# Mutating a minibinder against a Gemmatimonadota copper-binding protein

The target is a copper-binding protein from a Gemmatimonadota bacterium.

Target sequence: MIVWLFLLLGFGRVPQTHTVEIRGMEFHPAALTAAVGDTVVWINRDIVPHTATAKGSAGWDTGSLVASQSGRYVVRHNGVLHYACTFHPTMHGTLTVR

Starting binder: SEEDRRFLERKFREAEEMERALRRKRRRLRRAGGSPRTRALLKKVENLLFQVSMFKAALEEQMQLEEPDLEAAEEYARKYRAQVEAVLAA

Computed backbone of the complex, before any changes:
Amino acid sequence: MIVWLFLLLGFGRVPQTHTVEIRGMEFHPAALTAAVGDTVVWINRDIVPHTATAKGSAGWDTGSLVASQSGRYVVRHNGVLHYACTFHPTMHGTLTVR
Amino acid sequence: SEEDRRFLERKFREAEEMERALRRKRRRLRRAGGSPRTRALLKKVENLLFQVSMFKAALEEQMQLEEPDLEAAEEYARKYRAQVEAVLAA
């Protein structure tokens, strides 16, 4: 019936939400795999501000996330995107989109 | 609380001491000339000055909270002190 029609239309994957915690000047996890259409949420659990920023036309920028703020990005592009905090250049993460 | 505020004020003063030490190092590096080693170290000092300034602002925000995160303030103070000491020793 409705479930049968759903299977026929190929709705085999539901978009997922992934959480990355920012604490101790690190992204947790530092390496994340997602799919186009998934949402990534960065939550700043530090007391200092951070960003999660991937440069380029396929990238994103959360802007400054002060303590307890969250930023989100709906994944739009396949590939491997490296990102960093623009305030703390040693903070790096990787988003792999399949 | 008053104890929390005193603790945060102490960390703020420690951060101010770090800034003063970093600014003195920056002046010495600027006078020392432009070798690749000096330029790299100068960049590290300038980055650290920016990070410590944000830490000071964070401490001020913590002073306004009913329940400040004293553990994080202490941990960041320790992390920055270690980084400052390393840069000053170089």

All structures here are computed rather than measured, so every effect on binding is a prediction.

## Round 1: N47F and Q62M

The starting design is our current lead. Its N47 grazes target P89, and its Q62 rests on target I47. Following N47F and Q62M, the target is predicted to be bound less well. The new ring reaches target F87 and P89, and the methionine stays on I47. However, binder Y76 loses its hydrogen bond to the target M25 backbone and binder Y80 leaves M25, which may outweigh the added packing.

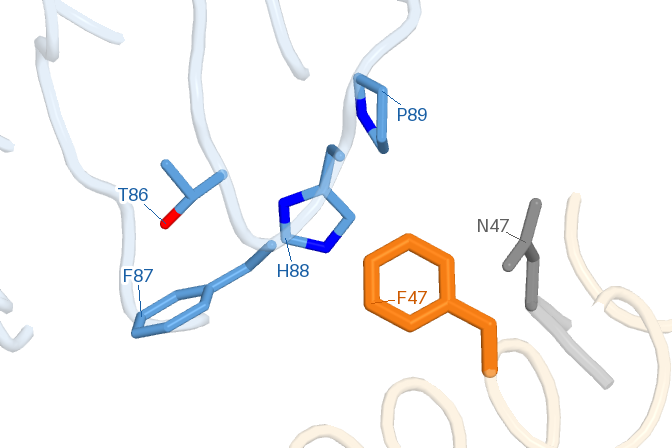
N47F beside target T86, F87, H88 and P89, with the old side chain gray, the new one orange and the target blue. Each close-up shows one of several predicted models, with close polar atoms joined by dashes; only those that persist from model to model count as bonds in the text.

## Round 2: A58I and Q83S

Binder A58, on helix 2, sits against target I47 and V48, while Q83, on helix 3, brushes target M25. Modelling the pair suggests much poorer binding. No reliable bound arrangement emerges. I suspect a branched side chain crowds the space that alanine fills, though Q83S may contribute.

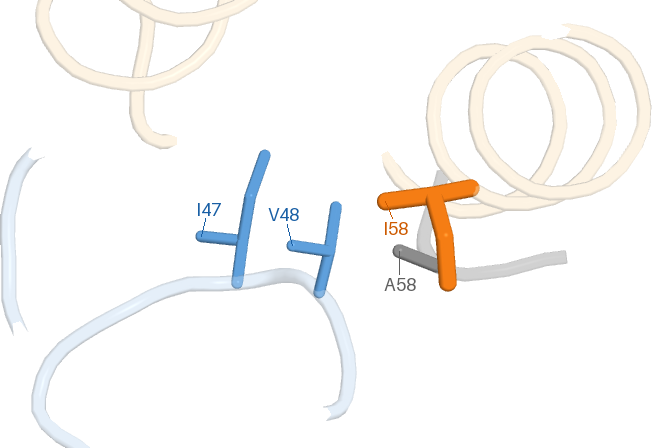
A58I beside target I47 and V48.

## Round 3: F55R and A58M

Binder F55 and A58 both cover target I47 and V48. Carrying F55R and A58M, the modelled complex appears far less stable than with the current lead. The binder finds no settled position, plausibly because a charge and extra bulk arrive together on a nonpolar patch.

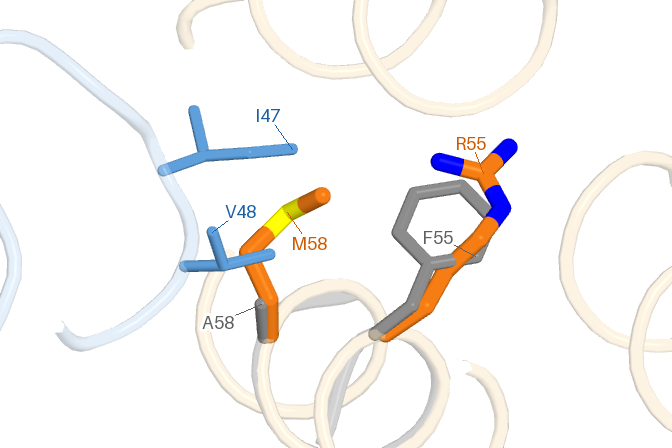
F55R and A58M, overlaid on the earlier design's pose, with target I47 and V48.

## Round 4: Q62Y and Y76R

Binder Q62 touches target I47. Binder Y76, on helix 3, lies against target M25, D46 and V48, hydrogen bonding to D46 and the M25 backbone. The predicted interaction with this variant suffers badly, and its placement is uncertain. Arginine could in principle pair with D46, but it probably replaces the ring's nonpolar packing poorly.

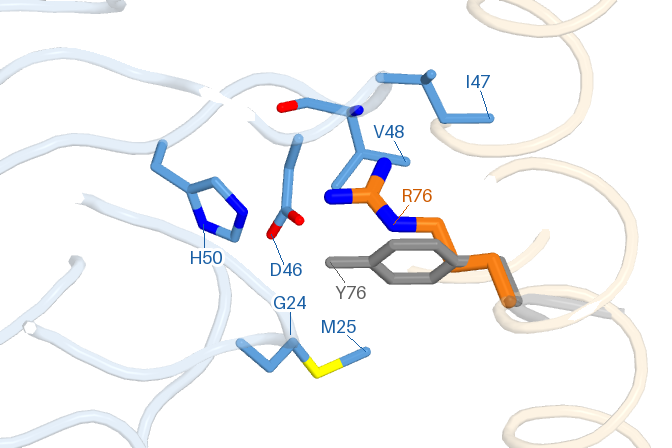
Y76R, overlaid on the earlier design's pose, near target M25, D46 and V48.

## Round 5: L29V and M63L

Neither binder L29, on helix 1, nor M63, on helix 2, keeps contact with the target. With L29V and M63L, the binder likely ranks alongside the current lead in predicted binding. The replacements also stay off the interface, which would explain the indifference. The starting design remains the current lead.

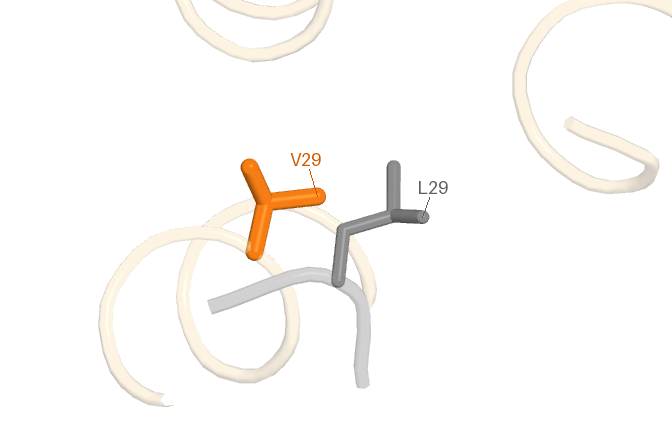
L29V, with no target residue close enough to draw.

## Round 6: F55P and D69F

Binder F55 covers target I47 and V48, and D69, in the binder's loop before helix 3, also meets I47. Following these mutations, the target is expected to be bound far more weakly. The prediction yields no dependable complex. Proline removes the aromatic surface and tends to break helices, making it my first suspect.

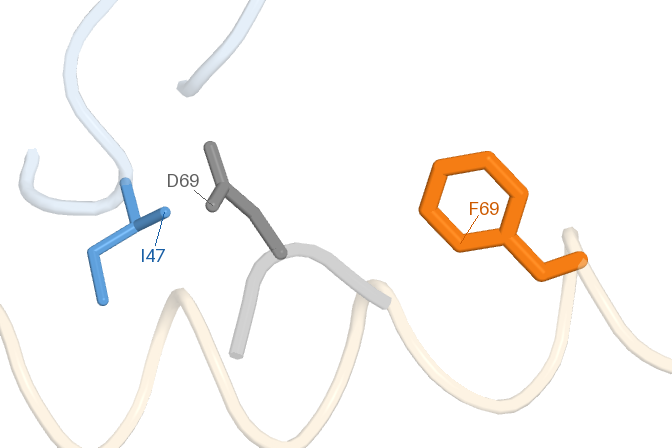
D69F, overlaid on the earlier design's pose, beside target I47.

## Round 7: N47S and A58L

Binder N47 only skims target P89, whereas binder A58 nestles against target I47 and V48. The calculation suggests much poorer binding for N47S with A58L. No clear docking survives, and crowding at position 58 is again a reasonable guess.

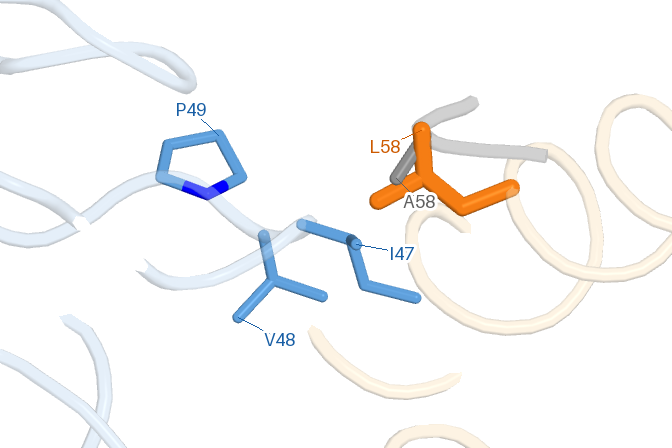
A58L near target I47, V48 and P49.

## Round 8: F50I and F55G

On helix 2, F50 leans on target F87 and F55 on target I47 and V48. Carrying F50I and F55G, the computed complex appears less stable. The isoleucine makes no lasting contact, and the glycine hardly reaches V48. Binder Y76 trades its hydrogen bonds for one to target H88, and binder K79 gains a salt bridge to target E26, apparently too little to repay the lost rings.

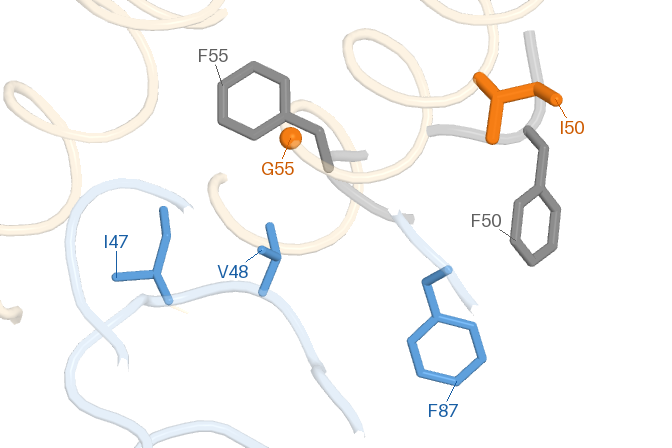
F50I and F55G with target I47, V48 and F87.

## Round 9: Q51F and M54W

Also on helix 2, Q51 contacts target H88, and M54 spans target P49 and F87. The predicted interaction with the Q51F and M54W variant suffers severely. There is no trustworthy geometry to inspect, but two large rings may hold the helix away from the target.

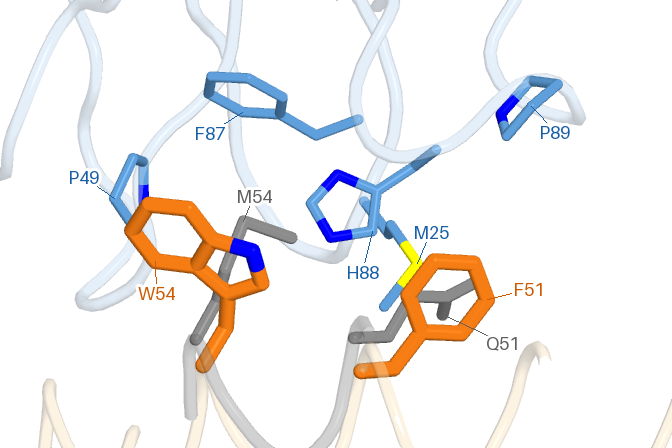
Q51F and M54W near target P49, F87 and H88.

## Round 10: M54Y and D69E

Binder M54 lies on target P49 and F87, and binder D69 on target I47. With M54Y and D69E, predicted binding falls far below that of the current lead. The binder cannot be placed reliably. D69E preserves the charge, so I lean toward blaming the rigid ring that replaces a flexible methionine.

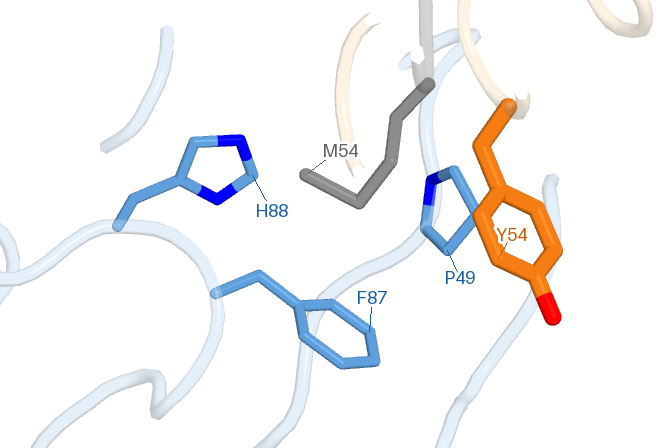
M54Y with target P49, F87 and H88.

## Round 11: Q51N and A58R

Binder Q51 meets target H88, and binder A58 meets target I47 and V48. Following Q51N and A58R, the target is predicted to be bound less well. The asparagine hydrogen bonds to the target F87 backbone, and the arginine stretches over target I47, V48 and P49. A long side chain can therefore fit at 58, and the contacts leave the loss largely unexplained.

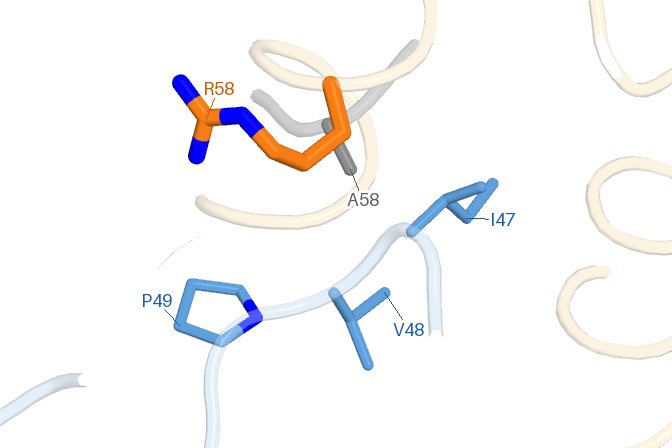
A58R beside target I47, V48 and P49.

## Round 12: M54F and F55K

Together, binder M54 and F55 cover target I47, V48, P49 and F87. Modelling M54F with F55K suggests far poorer binding. No convincing complex forms; a ring at 54, a charge at 55, or both could be responsible. The current lead is still the starting design.

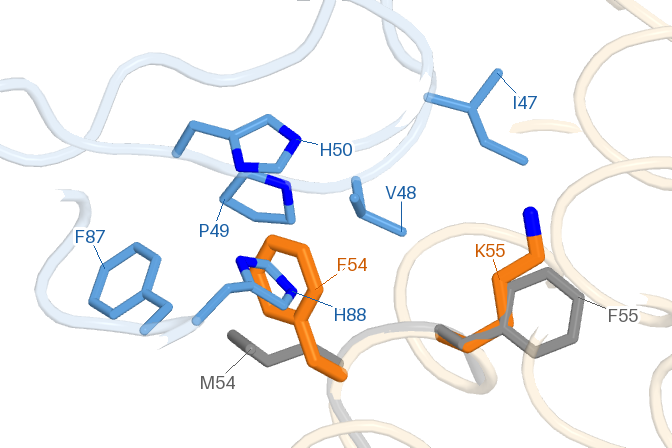
M54F and F55K, overlaid on the earlier design's pose, near target I47, V48, P49 and F87.

## Round 13: E75M and Q83N

On helix 3, E75 has no lasting target contact, and Q83 just reaches target M25. Carrying E75M and Q83N, the modelled complex appears more stable, and this variant becomes the current lead.

The methionine settles on target G24, while the asparagine stays clear of the target. Binder Y76 picks up target I47, though binder K79 loses its hydrogen bond to the G24 backbone. Glycine leaves its backbone accessible, and covering it with a flexible nonpolar chain may supply the gain, although neither mutation is tested alone.

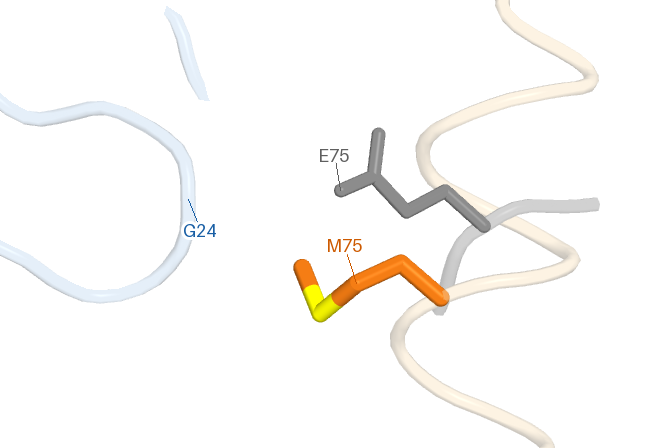
E75M beside target G24.

## Round 14: F50Y and Q51F

In the current lead, F50 rests on target F87, while Q51 touches target H88 and hydrogen bonds to the F87 backbone. The predicted interaction with this variant suffers. The tyrosine makes no steady contact, and binder A58 loses target V48. The new phenylalanine does reach F87, but its side chain cannot donate a hydrogen bond, which probably adds to the cost.

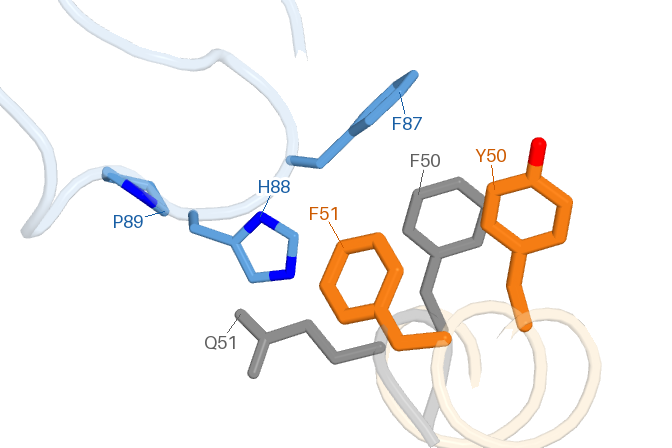
F50Y and Q51F with target F87, H88 and P89.

## Round 15: Q51M and A72Y

Binder Q51 engages target F87 and H88, and A72, early in helix 3, sits on target I47. With Q51M and A72Y, the binder is expected to rank far below the current lead. The tyrosine contacts target G24, D46 and I47 and hydrogen bonds to the G24 backbone. Yet the methionine only grazes F87 and H88, and binder A58 comes off I47, as though the ring wedges helix 2 away.

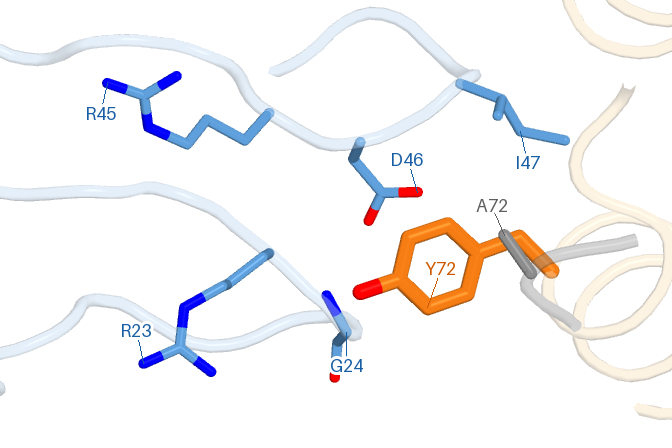
A72Y near target G24, D46 and I47.

## Round 16: Q51H and A73E

Binder Q51 bonds to the target F87 backbone, and A73, on helix 3, lightly touches target I47. Following Q51H and A73E, the target is predicted to be bound much more weakly. The arrangement becomes uncertain. Histidine may miss glutamine's bonding geometry, and glutamate would bring a charge near nonpolar I47.

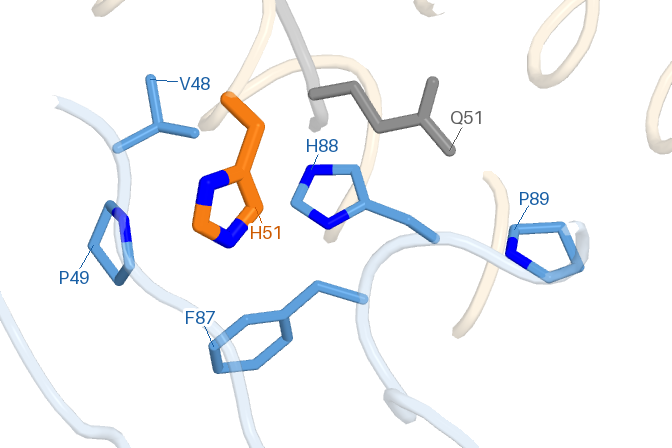
Q51H near target F87, H88 and P89.

## Round 17: M54L and D69I

Binder M54 bridges target P49 and F87, while binder D69 now only brushes target I47. The calculation suggests poorer binding for M54L with D69I. Leucine keeps both partners and isoleucine sits more fully on I47, so the contacts do not account for the decline.

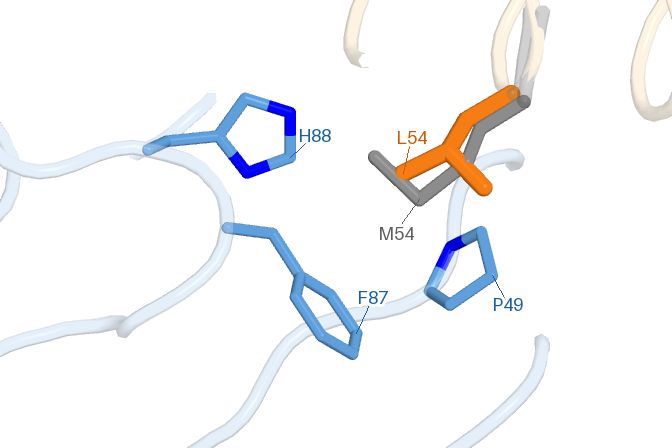
M54L with target P49, F87 and H88.

## Round 18: Q62N and Y76L

Binder Q62 rests on target I47. Binder Y76 contacts target M25, D46, I47 and V48, with hydrogen bonds to target D46 and H50. Carrying Q62N and Y76L, the computed complex appears more stable, and both join E75M and Q83N in the current lead.

The asparagine scarcely reaches I47. Leucine gives up the hydrogen bonds but keeps the packing partners and adds target G24. Elsewhere, binder D69 and E71 form salt bridges with target R23, and binder N47 settles on target P89. Perhaps the smaller side chains let the binder seat more snugly, though the credit belongs to the pair.

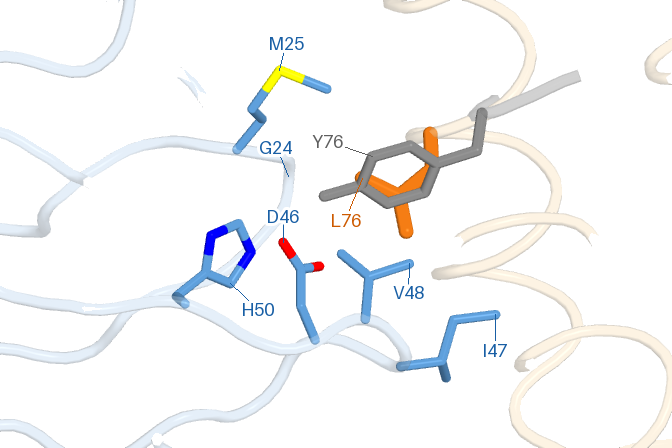
Y76L among target G24, M25, D46, I47, V48 and H50.

## Round 19: Q51V and A72H

Binder Q51 still touches target H88 and bonds to the F87 backbone, and binder A72 lies on target I47. The predicted interaction with this variant suffers heavily, so neither mutation is kept. Valine contacts F87 and H88 without the hydrogen bond, and histidine bonds to target D46 instead of covering I47. Despite gains elsewhere, binder M54 loses F87 and binder D69 loses I47, suggesting a shift away from the better seating.

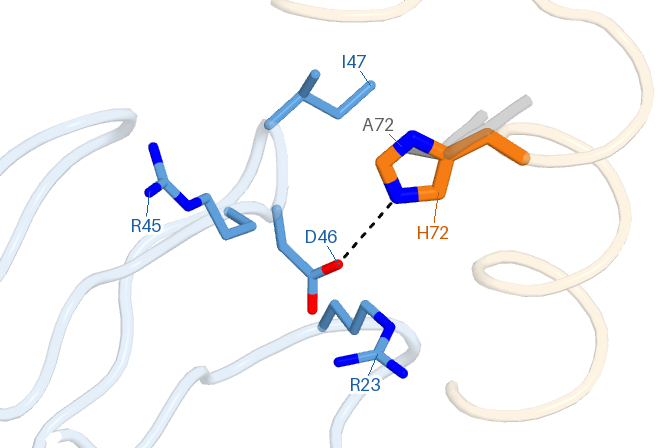
A72H near target R23, R45, D46 and I47.

## The final design: Q62N, E75M, Y76L and Q83N

The best design combines the mutations of rounds 13 and 18. It is predicted to bind far better than the start, with a confidently modelled interface.

Final binder: SEEDRRFLERKFREAEEMERALRRKRRRLRRAGGSPRTRALLKKVENLLFQVSMFKAALEENMQLEEPDLEAAEMLARKYRANVEAVLAA

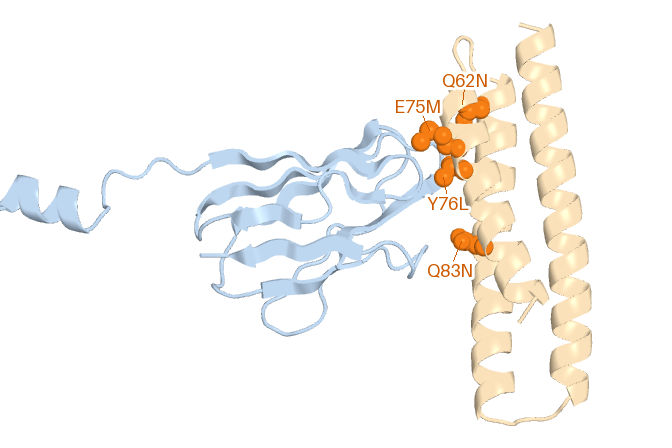
The whole final complex, with the target pale blue, the binder pale orange and the side chains changed by Q62N, E75M, Y76L and Q83N as orange spheres.

## What this target wants from a binder

The predictions favor a close-fitting nonpolar face edged with polar contacts. On binder helix 2, that means phenylalanine at 50 against target F87, flexible methionine at 54 across target P49 and F87, phenylalanine at 55 on target V48, and glutamine at 51 to touch target H88 and hydrogen bond to the F87 backbone. Alanines at 58 and 72 suit the close approach to target I47.

On helix 3, they favor leucine at 76, against target G24, M25 and D46 through V48, and methionine at 75, each introduced alongside a glutamine-to-asparagine change. Around this center, acidic binder D69 and E71 pair with target R23, basic binder K79 pairs with target E26, and binder Y80 covers target M25 and hydrogen bonds to H88.

The predictions disfavor bulk at binder positions 58 and 72, aromatic rings at 54, arginine at 76, and replacement of F50, Q51 or F55. Because every mutation comes paired with another, these preferences are inferences. An extra local contact is a poor guide on its own, since several variants gain one while losing contacts elsewhere and falling in predicted binding.